# Minibinder substitutions against Campylobacter NADPH-dependent 7-cyano-7-deazaguanine reductase

The target was NADPH-dependent 7-cyano-7-deazaguanine reductase from Campylobacter.

Target sequence: MRYGEKEIKEFDVENMEVWPNDAKNDYVIKITLPEFMCCCPRSGYPDFATIYLEYIPNKLVVELKAIKLYINTFMYRNVSHEASINEIYNTLKEKLDPKWIKVVGDFNPRGNVHTVIECRSDLVVPQ

Starting binder sequence: QDFESPEAMKEYLKREARRLKREGAPAEDYIRLLRRFHRAFGYDPEADEVMHELFQFIEELLAQ

Modelled complex:
Amino acid sequence: MRYGEKEIKEFDVENMEVWPNDAKNDYVIKITLPEFMCCCPRSGYPDFATIYLEYIPNKLVVELKAIKLYINTFMYRNVSHEASINEIYNTLKEKLDPKWIKVVGDFNPRGNVHTVIECRSDLVVPQ
Amino acid sequence: QDFESPEAMKEYLKREARRLKREGAPAEDYIRLLRRFHRAFGYDPEADEVMHELFQFIEELLAQ
């Protein structure tokens, strides 16, 4: 079993700690998670990123240790840049049910390629 | 701190990983070590095997 695999497999998104949002104003929460890692599906080489989470809460605010533990579950995951950020976006959107959410994965360059993946709840695909 | 080779940096980072284990450091500290190696040698495909060796070492260290 790989390092942290038991703790990672035992992390359950259903148990991600959240708190009530009692504020009367709309506001933006901005969270930077600078130590994201996943693994290249083809080679297993580590892919590193900074995750930028921004959201306007509805009823729920995520606890900061819980979000950190969640992103650490990707450390041994074989997953593409696009798939990892889309999974994080969809998971947090569902868990927090925010008025608005954006997740950006800003990946460290490899092979002279720099990838930034941005998911937003207000993204409109032109016709 | 400049390292002459990927192997030299790997040996240094292995010592740092052992220190982190003694200190009970969280996962992000180990990710940071791996990221340092990537920043120094990630553009050199000949260093990819050394990165895999470092990653394997950290995995085995933490399984003890």

All structures and changes in binding were computed, not measured.

## Step 1: I31M/E59W

Taken as a pair, I31M/E59W appeared to disfavor predicted binding. Binder I31, in helix 2, had packed against target E35, M37, F48 and M75, while E59, in helix 3, had formed a salt bridge with target R2. The variant could not be placed reliably, but losing a branched side chain or the charge pair may have mattered. The starting design remained the parent sequence.

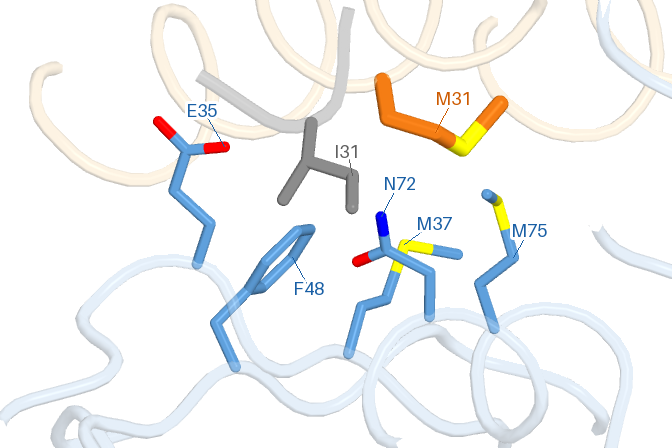
I31M near target M37, F48 and M75, with the old side chain gray, the new one orange and target residues blue. The close-ups each come from a single predicted structure, whose polar contacts are dashed; some don't hold up in repeat predictions, and the text doesn't count them.

## Step 2: A27L/H38L

With A27L/H38L in helix 2, the complex was predicted to form less readily. Binder A27 had touched target N72. H38 had rested against target Y45, F48 and R110, hydrogen-bonding to Y45 and the P109 backbone. No dependable model emerged, though a leucine side chain cannot make such bonds.

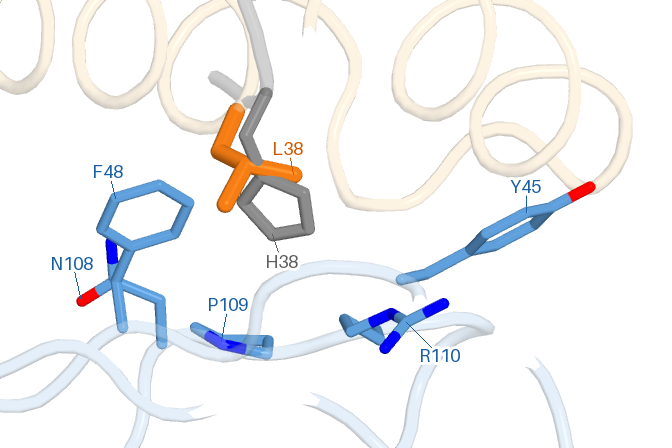
H38L beside target Y45, F48, P109 and R110.

## Step 3: A25P/H38R

A25P/H38R likely bound far more loosely than the parent sequence, according to the prediction. Binder A25 lay in a loop without steady target contact. Arginine at 38 would bring a long, positive side chain near target R110, a plausible clash that the uncertain model could not confirm.

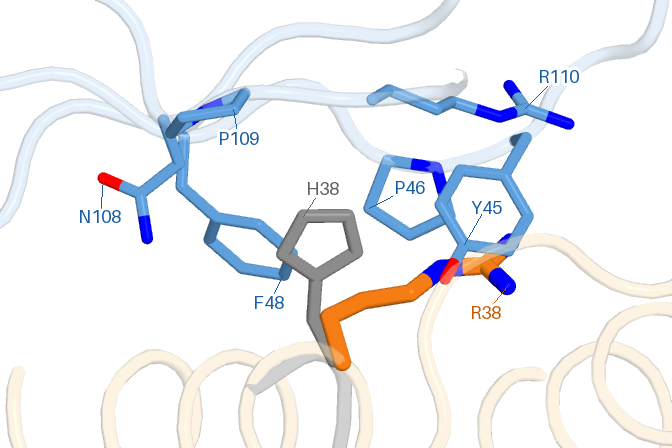
H38R overlaid on the earlier design's pose, near target Y45, F48 and R110.

## Step 4: R32H/Y43I

The predicted binding of R32H/Y43I was judged worse. Binder R32, in helix 2, had formed a salt bridge with target E35, whereas loop residue Y43 had no persistent contact. The binding mode was unresolved, but the shorter, mostly neutral histidine would probably replace that bridge poorly.

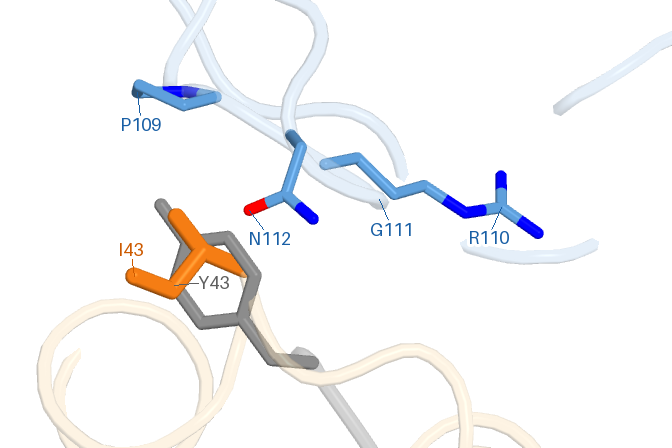
Y43I near target P109, R110, G111 and N112.

## Step 5: H38N/H52Q

Swapping in H38N/H52Q gave a weaker predicted binder. Both binder histidines had packed on target Y45, and H52, in helix 3, had also touched target G44. Amides can hydrogen-bond but offer less packing surface. With no reliable placement, neither substitution could be singled out.

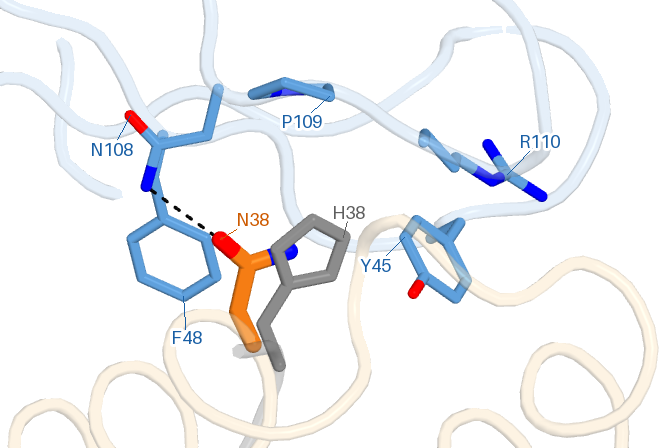
H38N beside target Y45, F48, N108 and R110.

## Step 6: E28K/G42F

Together, E28K/G42F appeared to work against predicted binding. Binder E28, in helix 2, had formed a salt bridge with target K68, and loop residue G42 had only grazed target Y45. Charge repulsion or a bulky ring in the loop could have been responsible, although the geometry remained uncertain.

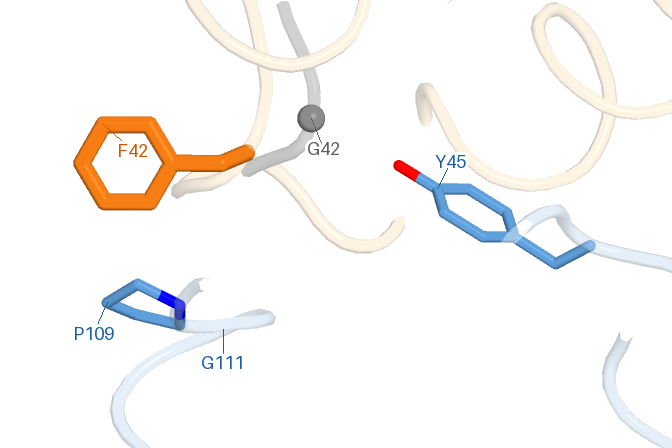
G42F near target Y45, P109 and G111.

## Step 7: M51I/L62Y

After M51I/L62Y in helix 3, the complex was expected to form far less readily. Binder M51 had packed against target Y45, P46 and F48, while L62 had brushed target Y3. No trustworthy arrangement was found, but branched isoleucine may have followed this ring-lined surface less well than flexible methionine.

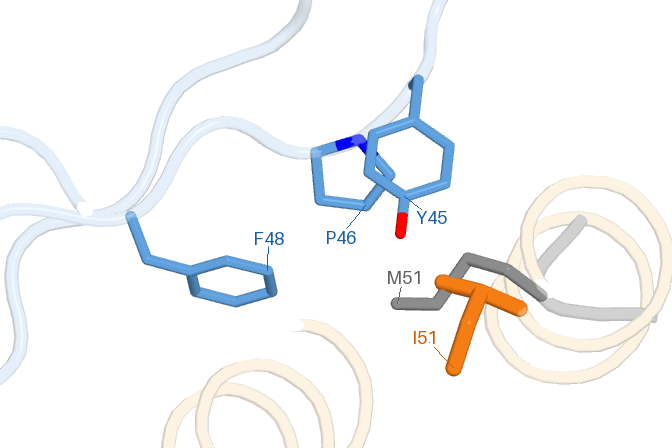
M51I overlaid on the earlier design's pose, beside target Y45, P46 and F48.

## Step 8: L34H/Y43A

The prediction put L34H/Y43A down as a looser binder. Binder L34, in helix 2, had packed on target M37 and F48, unlike Y43, which had no lasting contact. A polar imidazole would probably suit that hydrophobic patch poorly, though the model was inconclusive.

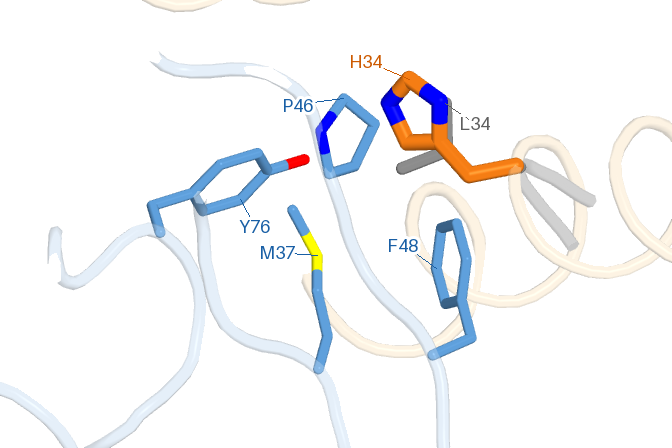
L34H near target M37, P46, F48 and Y76.

## Step 9: H38Q/M51V

Compared with the parent sequence, H38Q/M51V was judged worse in predicted binding. Both binder positions had contacted target Y45 and F48. Removing a ring and shortening the methionine may have left that surface underpacked, but the variant could not be positioned with confidence.

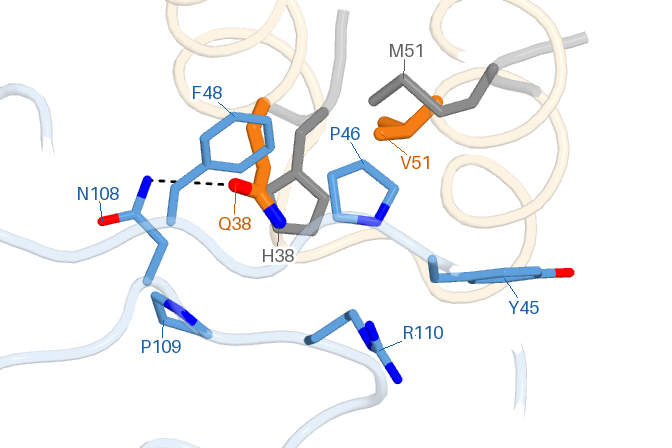
H38Q/M51V beside target Y45, P46, F48 and R110.

## Step 10: H38D/L62Q

Introducing H38D/L62Q produced a much stronger predicted binder. Binder D38 kept the hydrogen bond to target Y45 and the packing on Y45 and F48, but gave up the contacts with P109 and R110. Q62 packed on and hydrogen-bonded to target Y76, where leucine had only skimmed Y3. Binder R35 lost its hydrogen bond to target N108.

The new Y76 bond may have anchored the end of helix 3. A negative charge near target R110 may also have helped, although D38 formed no salt bridge. The two contributions were not separated, and this variant became the parent sequence.

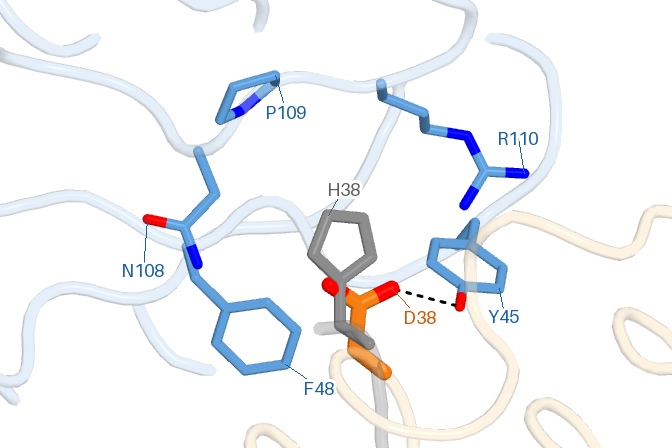
H38D beside target Y45, F48, N108 and R110.

## Step 11: A27I/A63M

In combination, A27I/A63M appeared to favor predicted binding. In the parent sequence, binder A27 had packed on target I8 and N72; isoleucine kept these contacts and also reached M75. M63, in helix 3, made no stable contact where alanine had grazed target K9, and binder K21 came to rest on target R2. Fuller hydrophobic packing at 27 was the likelier explanation. Both substitutions were carried forward.

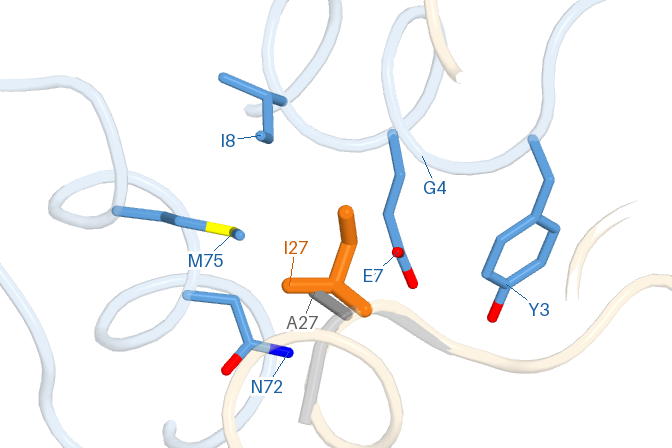
A27I among target G4, E7, I8, N72 and M75.

## Step 12: P26V/E28S

With P26V/E28S, the complex was predicted to form about as readily as before. Binder loop position 26 lost its packing on target Y3. S28 gave up the salt bridge to target K68 and a hydrogen bond to N72, but hydrogen-bonded to target E35. Binder K21 left target R2, and binder R35 lost its salt bridge to target E35. The new bond may have offset these losses, and the K68 bridge seemed dispensable here. The parent sequence was retained.

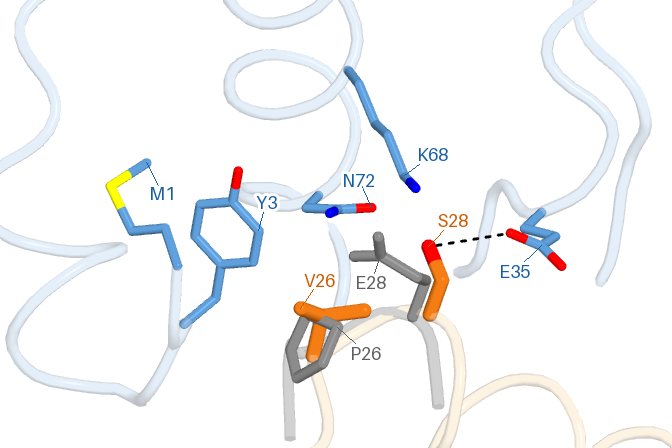
E28S/P26V near target Y3, E35, K68 and N72.

## Step 13: I27F/R35E

I27F/R35E was modelled as a far looser binder. Binder F27 still touched target I8 and N72 but no longer M75, and K21 lost target R2. In helix 2, binder R35 had formed a salt bridge with target E35 and a hydrogen bond to the P34 backbone. Glutamate lost both, while keeping contact with target F48 and bonding to N108. Repulsion from target E35 and a poorly fitting ring at 27 were both plausible causes. Neither substitution was kept.

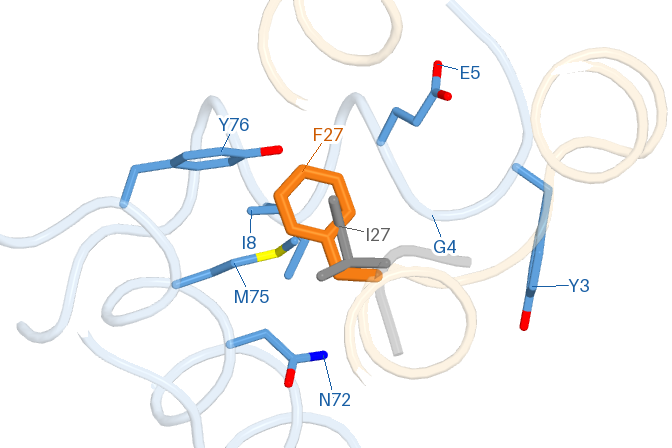
I27F near target I8, N72, M75 and Y76.

## Step 14: I27S/H52F

The I27S/H52F variant was judged far worse in predicted binding. Binder S27 only brushed target Y3, E7 and M75, while F52 added target S43 to the existing G44 and Y45 contacts. Binder E28 lost its packing on target E35 and K68, and K21 left target R2. New contacts of binder R35 with target E35 and of D38 with target N108 did not compensate. Losing the hydrophobic anchor at 27 probably mattered most, and the parent sequence stood.

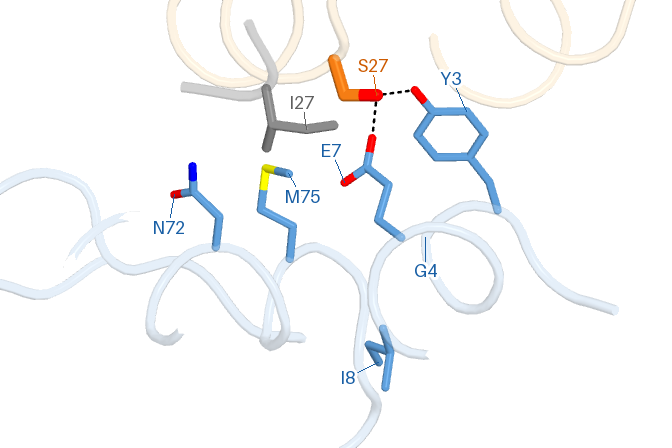
I27S near target Y3, E7, I8, N72 and M75.

## Step 15: I27A/M51F

Swapping in I27A/M51F left a weaker predicted binder, which sat differently on the target. Binder A27 kept target M75 but exchanged I8 and N72 for R2 and a backbone hydrogen bond with Y3. F51 kept target P46 and F48 but traded Y45 for R110. Binder I31 gained target Y76 and R35 engaged the target E35 backbone, while E28 and K21 lost packing. The smaller residue at 27 and the rigid ring at 51 may both have encouraged the shift. The variant was dropped.

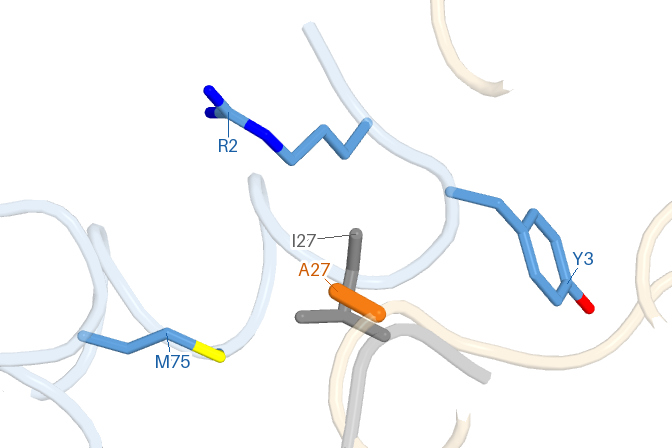
I27A near target R2, Y3 and M75, with the old binder overlaid on the new pose.

## Step 16: H52M/E59R

Taken together, H52M/E59R in helix 3 appeared to strengthen predicted binding. Binder M52 packed on target G44 and Y45, as histidine had, and R59 packed on target Y76, as glutamate had in the parent sequence. Binder K21 lost target R2. These contacts did not explain the gain, although methionine and arginine can both lie favorably against aromatic rings. Both substitutions were kept.

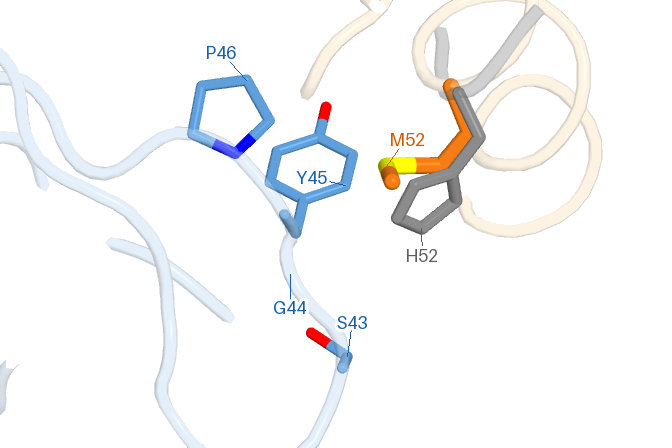
H52M beside target S43, G44, Y45 and P46.

## Final design

The best design carried A27I/H38D/H52M/E59R/L62Q/A63M. It had a confidently modelled interface and was predicted to bind far better than the starting design.

Final binder sequence: QDFESPEAMKEYLKREARRLKREGAPIEDYIRLLRRFDRAFGYDPEADEVMMELFQFIRELQMQ

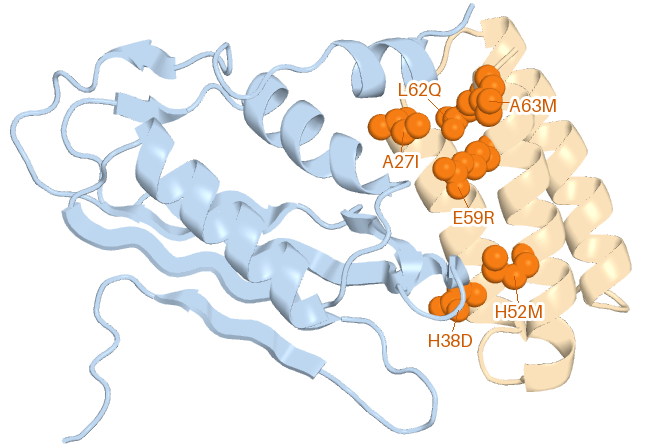
The whole final complex, with the target pale blue, the binder pale orange and side chains that differ from the start as orange spheres.

## What the predictions favored

The predictions favored a hydrophobic core of binder I31, L34, M51 and F55 against target M37, Y45, P46, F48, M75 and Y76. Isoleucine at binder 27 extended this packing to target I8 and N72, and methionine at 52 covered target G44 and Y45.

Around that core, the favored design had R32 and R35 paired with target E35, and D48 paired with target R110. D38 hydrogen-bonded to target Y45, while R59 and Q62 engaged target Y76. Binder E28 paired with target K68, though a variant with serine there fared about as well.

Because substitutions always came in pairs, the evidence on what to avoid was indirect. Predicted binding fell in variants that replaced binder I27 with alanine, serine or phenylalanine, or M51 with isoleucine, valine or phenylalanine. It also fell in those with leucine, arginine, asparagine or glutamine at 38, histidine at 32 or 34, or a reversed charge at 28 or 35.